A minibinder against a thermonuclease family protein from Sphingomonas

The surface that the binder covers on this Sphingomonas thermonuclease family protein is made mostly of β-strands, bordered by loops and short stretches of helix. It presents a patch of aromatic and aliphatic side chains with charged residues around the rim. The binder, a 66-residue helical miniprotein, lies across it on its first and third helices. All structures, and the direction of every change in binding, are computational predictions that have not been confirmed by measurement.

Target sequence: MTRRWYLLLLGAAVLGFGIYAYETAKPWVHPIKQADAVRLAALENKAAPQLVPAAEEPTPTQEWFGDAQAVDGDTLAFDGHEVHLWAVDAPELDQTCERAGKPWRCGDFAKAELEKLIGGRTVACRGEGPEQNAEHPTVLCFVRTARCAQDEACQTSLGSLNLAMVKRGAAMDIEGHFGEIEDDAQQARAGLWASSFKPPWEWRGVEAGH

Starting binder sequence: MKKKENSLTEKELYKKAFDLYGEYKNGKSLEEVLGELREVLEDYEDKEEDLKSFADFISNAKKDKN

Here is the predicted structure of the unmutated complex.
Amino acid sequence: MTRRWYLLLLGAAVLGFGIYAYETAKPWVHPIKQADAVRLAALENKAAPQLVPAAEEPTPTQEWFGDAQAVDGDTLAFDGHEVHLWAVDAPELDQTCERAGKPWRCGDFAKAELEKLIGGRTVACRGEGPEQNAEHPTVLCFVRTARCAQDEACQTSLGSLNLAMVKRGAAMDIEGHFGEIEDDAQQARAGLWASSFKPPWEWRGVEAGH
Amino acid sequence: MKKKENSLTEKELYKKAFDLYGEYKNGKSLEEVLGELREVLEDYEDKEEDLKSFADFISNAKKDKN
């Protein structure tokens, strides 16, 4: 057998193996591609934005104004009346996370961040979102904080508590309302994003937004 | 925080901020909403920070991205 024939056989085997490995690898990718096709079909089946049902006389929007107490990272109380921050979900008060391989009371962290943002100032909240008239109303809140040179949290003036909690990595965005701010908090490893944690709804064993 | 006589009370300021957010959601431009808020805040000490914080909220509190 000449050296010339031996080199030709080696060349063919290398090409055949490369093609074989490629073809056998395709089935392993297919389940992902099929899942993507199912998601794309679901997106294509979404109707145009649904018209709001025939407009009824709107229920008056509920408002709260005054001293607010943080109950946990996404719950405020005005004279014992509890409201929830709209569009965000903070760790439950009893929730623990893991930071640097150690237990971390991330529920206490989230509450403390909300307390810091309030800073003993007057809080204004208004009902927002589809649950704004539920027993546990969802609210958009603003606070006018005086600047505090010692603490960035005190520099928020006419700032949303809802947005600020996501920005600090003290709450998660729900349904994409603050998605870009959450992405920024993740990249900065702010608060929760410097830890390993269960989403608050998974900690509760319910769907996101509840 | 000091305001001139006949300017909005703090409670009225918050109501205006909420109303402007509602108007923005209903299609009013960001520039118009901030212009109206600036006029309301004209005599307030920290108006530029209030405008910045409100603008930060408005630009980031959009409904789901399309």

In the starting model, Y14, F18 and Y21 of the binder's first helix rest on the target's strands, while its K15, D19 and K25 form salt bridges with target E63, R126 and E128, respectively. The third helix runs from target R144 and L158, past F142, toward L163 and I181. Each variant is built on and compared with the baseline, the best design so far, which at first is the starting binder.

(1) The first variant carries D50F, in the third helix. Binder D50 forms a salt bridge with target R144, lies against S157 and L158, and hydrogen-bonds to the L158 backbone. With D50F, the binder is predicted to bind the target more readily. F50 packs against target R144 and L158 and makes a backbone hydrogen bond with T156, while binder S53 takes over the bond to the L158 backbone. Covering the leucine and the arginine's long side chain with a ring seems to be worth more than the lost salt bridge. This variant becomes the baseline.

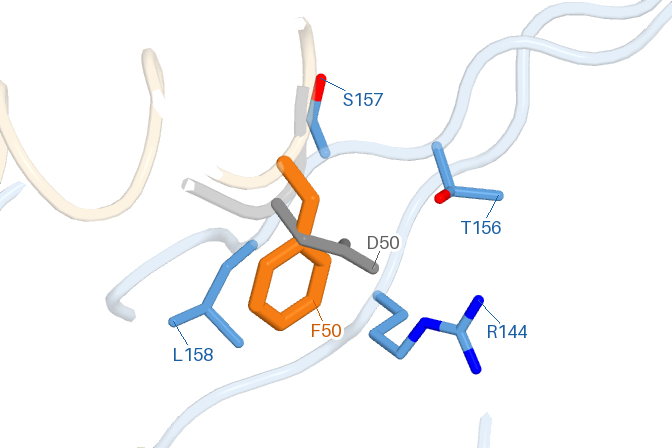
D50F beside target R144, T156, S157 and L158, with the old side chain in gray, the new one in orange and the target's residues in blue. In every panel, a dashed line is a polar contact in that particular model; the text counts only contacts that most of the models share.

(2) N60I changes the end of the third helix, where binder N60 touches target I181. The mutation leaves predicted affinity about where it was. I60 reaches target L163 as well as I181, but binder A61 loses its contact with F178, so the gain and loss may cancel. The baseline stays.

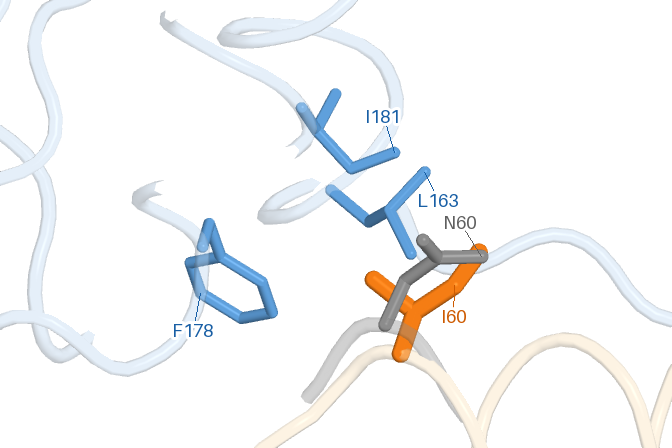
N60I with target L163, F178 and I181.

(3) F18L alters the middle of the first helix, where binder F18 spans target A124, C125, R126, L140 and F142. Under F18L, the interface is expected to become much weaker. The model no longer places the binder with any confidence. Leucine is still hydrophobic, but it probably cannot cover this stretch of sheet as a broad, flat ring does. F18 is kept.

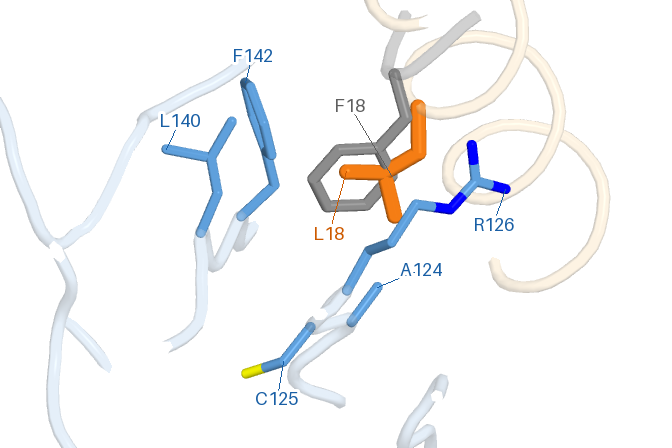
F18L over target A124, C125, R126, L140 and F142.

(4) The next variant is Y14L/Y21R/E39K. Binder Y14 lies among target F65, A124, F142, V143, R144 and L158 and hydrogen-bonds to the R144 backbone. Y21 rests on target L140, and E39, in the second helix, has no lasting contact. Predicted binding of this mutant is greatly diminished, and no reliable pose emerges. Losing the deeply engaged Y14 is a plausible cause, as is putting a charge beside target L140, but the changes cannot be separated. None is retained.

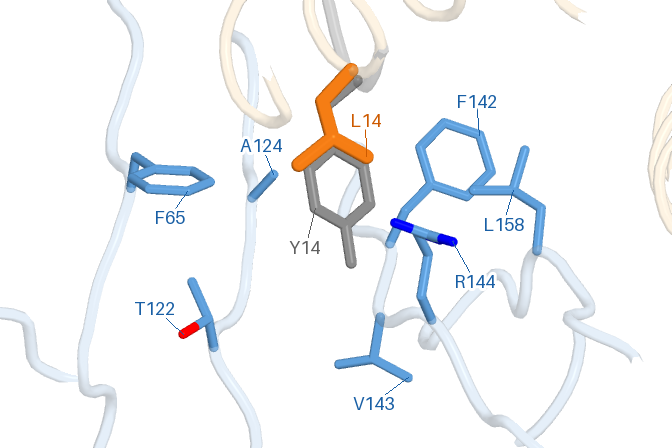
Y14L, superimposed on the baseline pose, with target F65, A124, F142, R144 and L158.

(5) The binder is altered by E49M/A61G/K63R. Its E49 lies along target Q155, T156 and S157 and hydrogen-bonds to S157, A61 touches F178, and K63 only grazes H177. Its modelled grip on the target is thereby loosened. M49 merely brushes the same polar stretch, G61 leaves F178 for a faint contact with H177, and R63 finds no steady partner. Binder K62 also loses a salt bridge with target E180. The missing hydrogen bond at position 49 and the missing methyl group at 61 could each contribute. The baseline is unchanged.

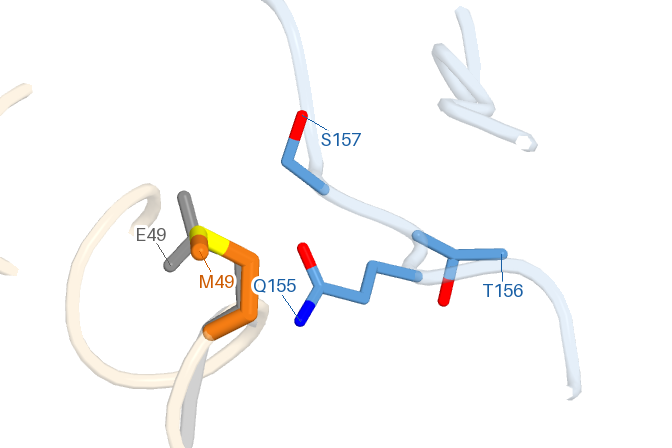
E49M alongside target Q155, T156 and S157.

(6) S53M replaces a small residue in the third helix that sits against target S157 and L158 and hydrogen-bonds to the L158 backbone. In this variant, the binder's predicted hold is far weaker. M53 reaches target F142, T145, L158 and G159, but the binder shifts, and its Y14 loses contact with V143 and L158. The long side chain probably does not fit where the helix runs so close to the target. Serine stays.

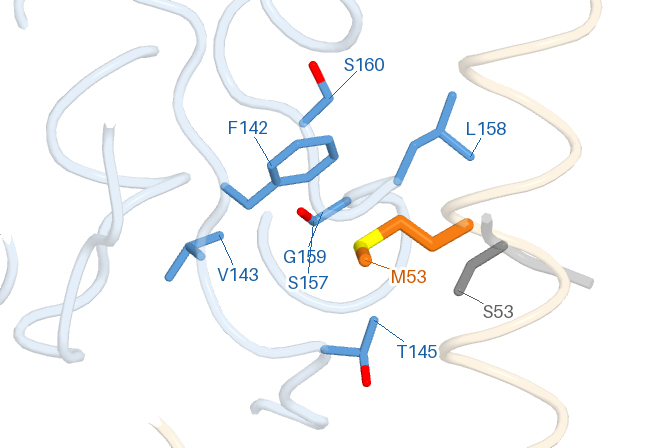
S53M among target F142, T145, S157, L158 and G159.

(7) F50E puts an acid back at position 50, where the binder's phenylalanine packs against target R144 and L158 and shares a backbone hydrogen bond with T156. With F50E, the binder is predicted to bind less readily. E50 hydrogen-bonds to target T145 and the L158 backbone, the latter in place of binder S53, and makes no salt bridge with R144. Both acids now fall short of phenylalanine, which suggests that this site prefers nonpolar cover to charge. F50 remains.

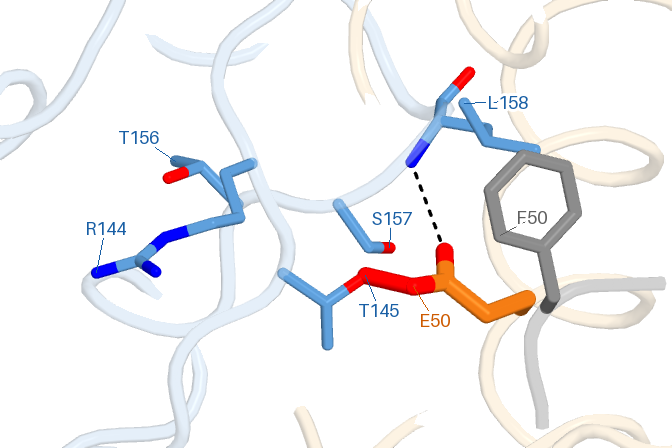
F50E with target R144, T145, T156 and L158.

(8) A17L/D46H/F57I changes three separate parts of the binder. A17 scarcely reaches target L158, D46 touches Q155 and hydrogen-bonds to the T156 backbone, and F57 sits against L140, F142, S160 and L163. Together the mutations severely compromise predicted affinity, leaving the binder's position uncertain. F57 is the most extensively packed of the replaced residues, but this variant alone cannot assign the loss to it. The baseline stands.

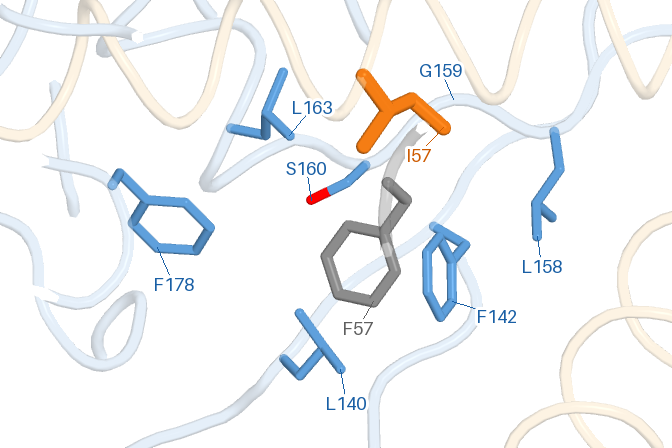
F57I, superimposed on the baseline pose, with target L140, F142, S160 and L163.

(9) F57I is next made alone, removing the binder ring that lies against target L140, F142, S160 and L163. Under this change, the modelled interface becomes much weaker. The binder shifts, and I57 meets target F142, L158, G159 and S160, away from L140 and L163. A shorter, β-branched side chain apparently cannot fill the ring's place. This change would suffice to explain the large loss in variant 8, which therefore says little about A17L or D46H. It is discarded.

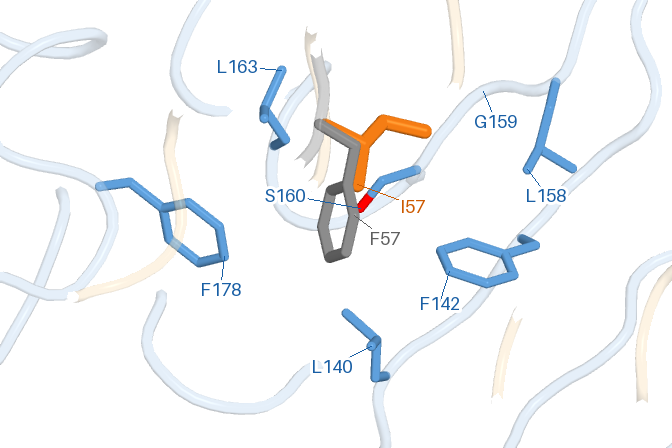
F57I near target L140, F142, L158, G159, S160 and L163.

(10) K63R is made alone in the binder's C-terminal tail, where K63 makes only glancing contact with target H177. Predicted binding of the mutant is essentially preserved. R63 has no lasting contact, as suits an exchange of like charges at the edge of the interface. The loss in variant 5 thus more likely comes from E49M, A61G or both. The baseline keeps K63.

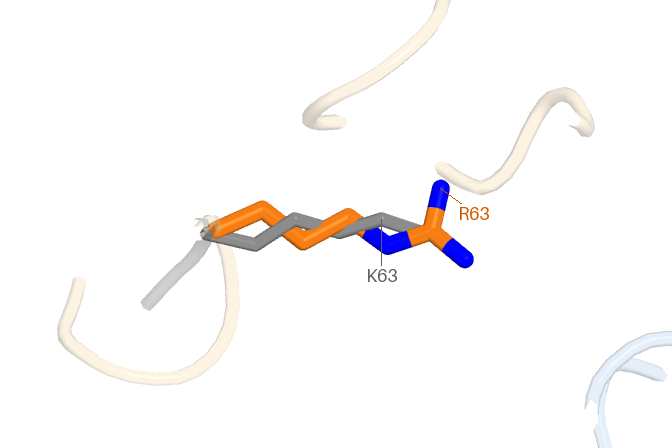
K63R, with the baseline binder superimposed on the variant's pose and no target residue near enough to be drawn.

(11) The binder is altered by F57Y, which adds a hydroxyl to the ring lying against target L140, F142, S160 and L163. Its computed grip is thereby greatly loosened, and the prediction fails to settle on a pose. Aromatic character alone is evidently insufficient. The largely nonpolar site may offer the hydroxyl neither room nor a suitable partner. F57 is retained.

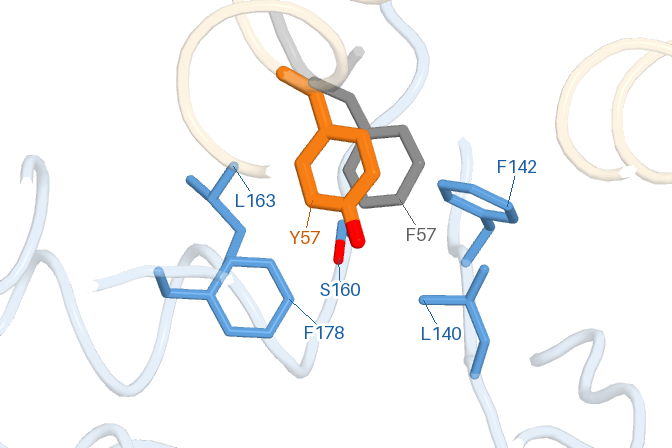
F57Y, superimposed on the baseline pose, with target L140, F142, S160, L163 and F178.

(12) A61V enlarges the binder residue just past the third helix, which touches target F178. In the A61V variant, the predicted hold on the target is stronger. V61 keeps the contact with F178 and also reaches target W86, although binder D46 loses Q155. The extra methyl groups probably fill space beside the target's aromatic rings, a reading consistent with the poorer result of the variant containing glycine here. This is the new baseline.

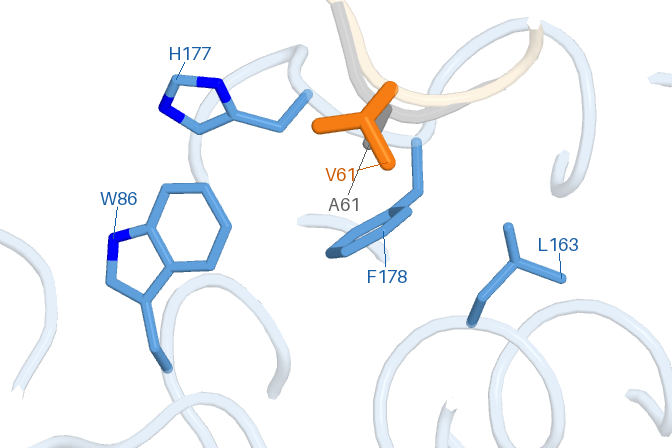
A61V with target W86, L163, H177 and F178.

(13) M1D/K25N/S53G changes three hydrogen-bonding or charged contacts. The backbone of binder M1 bonds to target T156, K25 pairs with E128, and S53 lies against S157 and L158 while bonding to the L158 backbone. With these changes, the binder is expected to bind much as before. D1 and N25 have no steady partners and G53 only skims S157 and L158, while binder F57 and N60 gain contact with target L163. The lost bonds appear dispensable, or are offset by that packing. Set beside S53M, the result suggests that smallness matters more than the hydroxyl at position 53. The changes are not carried forward.

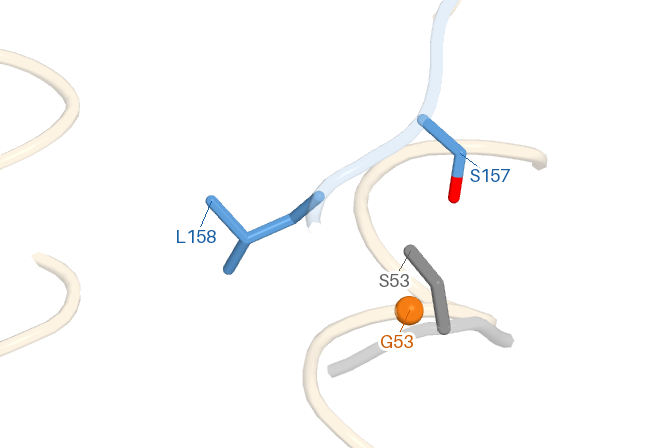
S53G beside target S157 and L158.

(14) F57L puts leucine in place of the binder ring, which in the present baseline touches target L140, F142 and S160. The mutation sharply compromises predicted affinity. L57 keeps those neighbours and adds F178, but the binder shifts, so that its E10 loses a salt bridge with target R144 and its E49 leaves Q155 and T156. Given the isoleucine and tyrosine results, phenylalanine's particular shape seems to seat the whole binder. The baseline is kept.

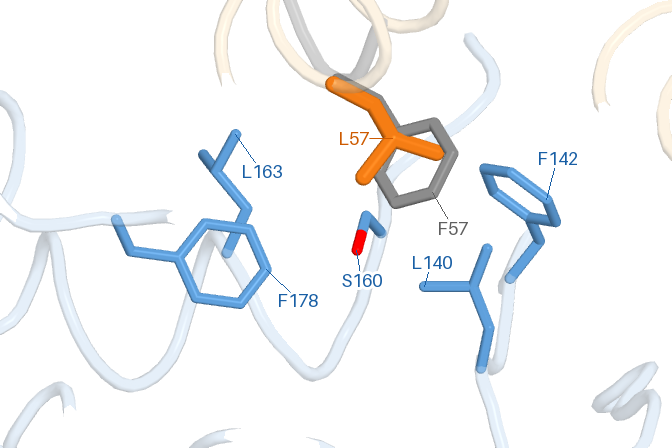
F57L, with the baseline binder superimposed on the variant's pose, near target L140, F142, S160 and F178.

(15) K11R/K25L/F54Q affects both contacting helices. Binder K11 lies against target F65, K25 pairs with E128, and F54 touches L158. Under these changes, the interface is predicted to become far weaker, with no dependable placement of the binder. Variant 13 gives up the K25 salt bridge without evident cost, so suspicion falls more on the polar glutamine beside target L158, though no change is isolated. All three are dropped.

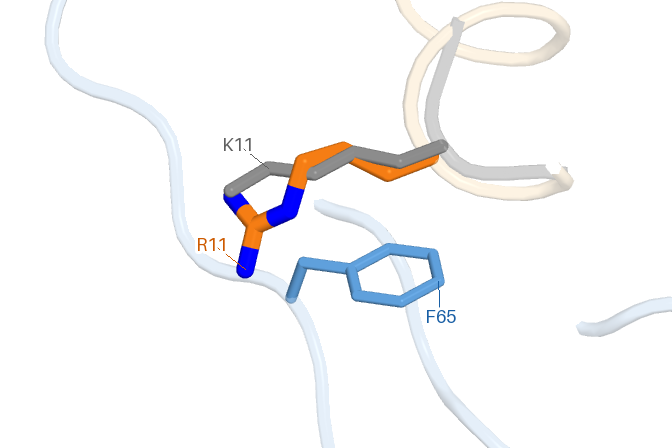
K11R next to target F65.

(16) S7G/A17L/N60I combines a loop change with two seen earlier. Binder S7 has no steady contact, A17 just reaches target L158, and N60 touches I181. Predicted binding of this mutant is enhanced. G7 remains clear of the target, L17 packs against L158, and I60 meets both L163 and I181. Binder E10 gains target F65 and T122, and F57 regains L163, while Y14 lets go of L158 and K15 moves away from the like charge of R126. Fuller nonpolar packing is a reasonable explanation, but N60I alone was neutral on an earlier baseline, and the credit belongs to the set. All three changes enter the baseline.

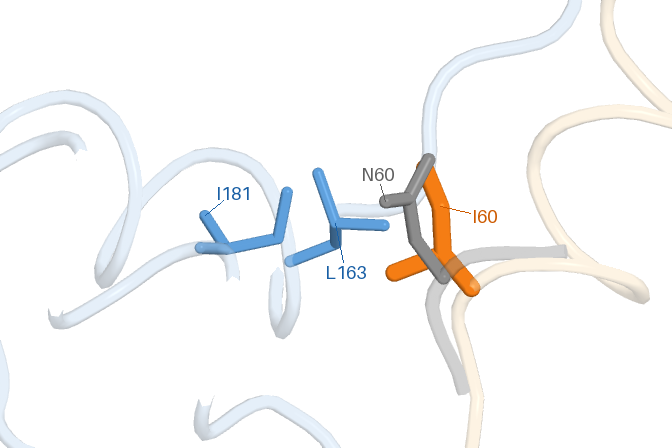
N60I with target L163 and I181.

(17) The binder is altered by L17I/D19E/D46R. Its L17 packs against target L158, D19 forms a salt bridge with R126, and D46 touches A153. Its predicted grip is thereby much loosened, and the model offers no trustworthy pose. β-branching at 17, a longer acid at 19 or the charge reversal at 46 could be responsible, and the contacts do not distinguish among them. The baseline stays.

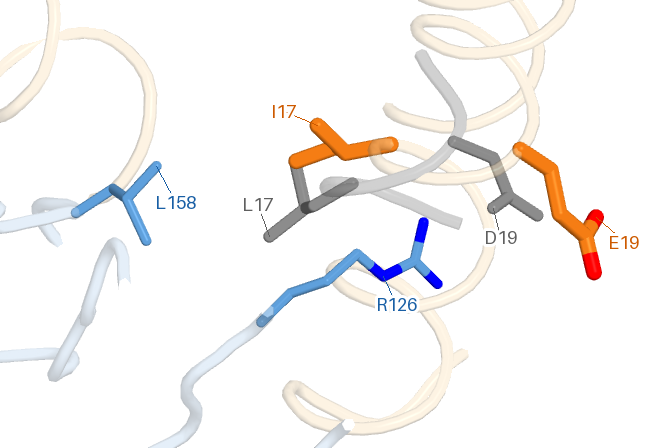
L17I and D19E, superimposed on the baseline pose, with target R126 and L158.

The best design overall is variant 16, which differs from the start by S7G/A17L/D50F/N60I/A61V. It is predicted to bind far better than the starting binder, and its interface is modelled with confidence.

Final binder sequence: MKKKENGLTEKELYKKLFDLYGEYKNGKSLEEVLGELREVLEDYEDKEEFLKSFADFISIVKKDKN

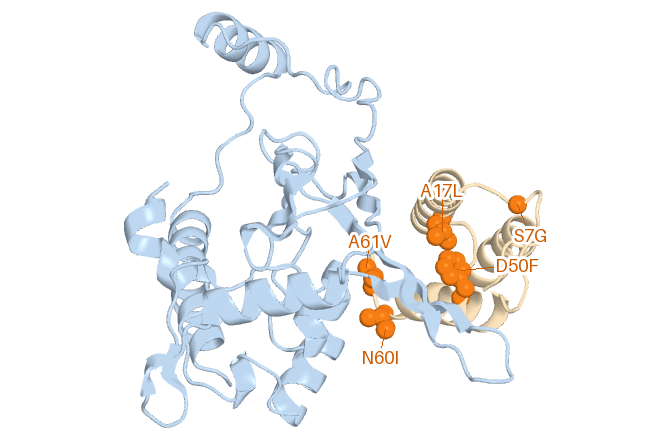
The final complex, with the target in pale blue, the binder in pale orange and the side chains that differ from the start as orange spheres.

The predictions favor a binder that covers this target's nonpolar patch with closely fitted side chains. Phenylalanine is preferred at binder positions 18 and 57, on either side of target L140 and F142, and at 50, against R144 and L158. Position 53 should stay small, and valine suits position 61, beside target W86 and F178. Binder Y14, L17, Y21, F54 and I60 complete the packing, and E49 and D19 supply polar contacts with target S157 and R126, although most of the evidence for these comes from combined changes. The binder's tail at 63 and its salt bridge from 25 appear more forgiving. The predictions disfavor leucine at 18, an acid at 50, a long side chain at 53, and even such near relatives of phenylalanine as tyrosine, leucine or isoleucine at 57.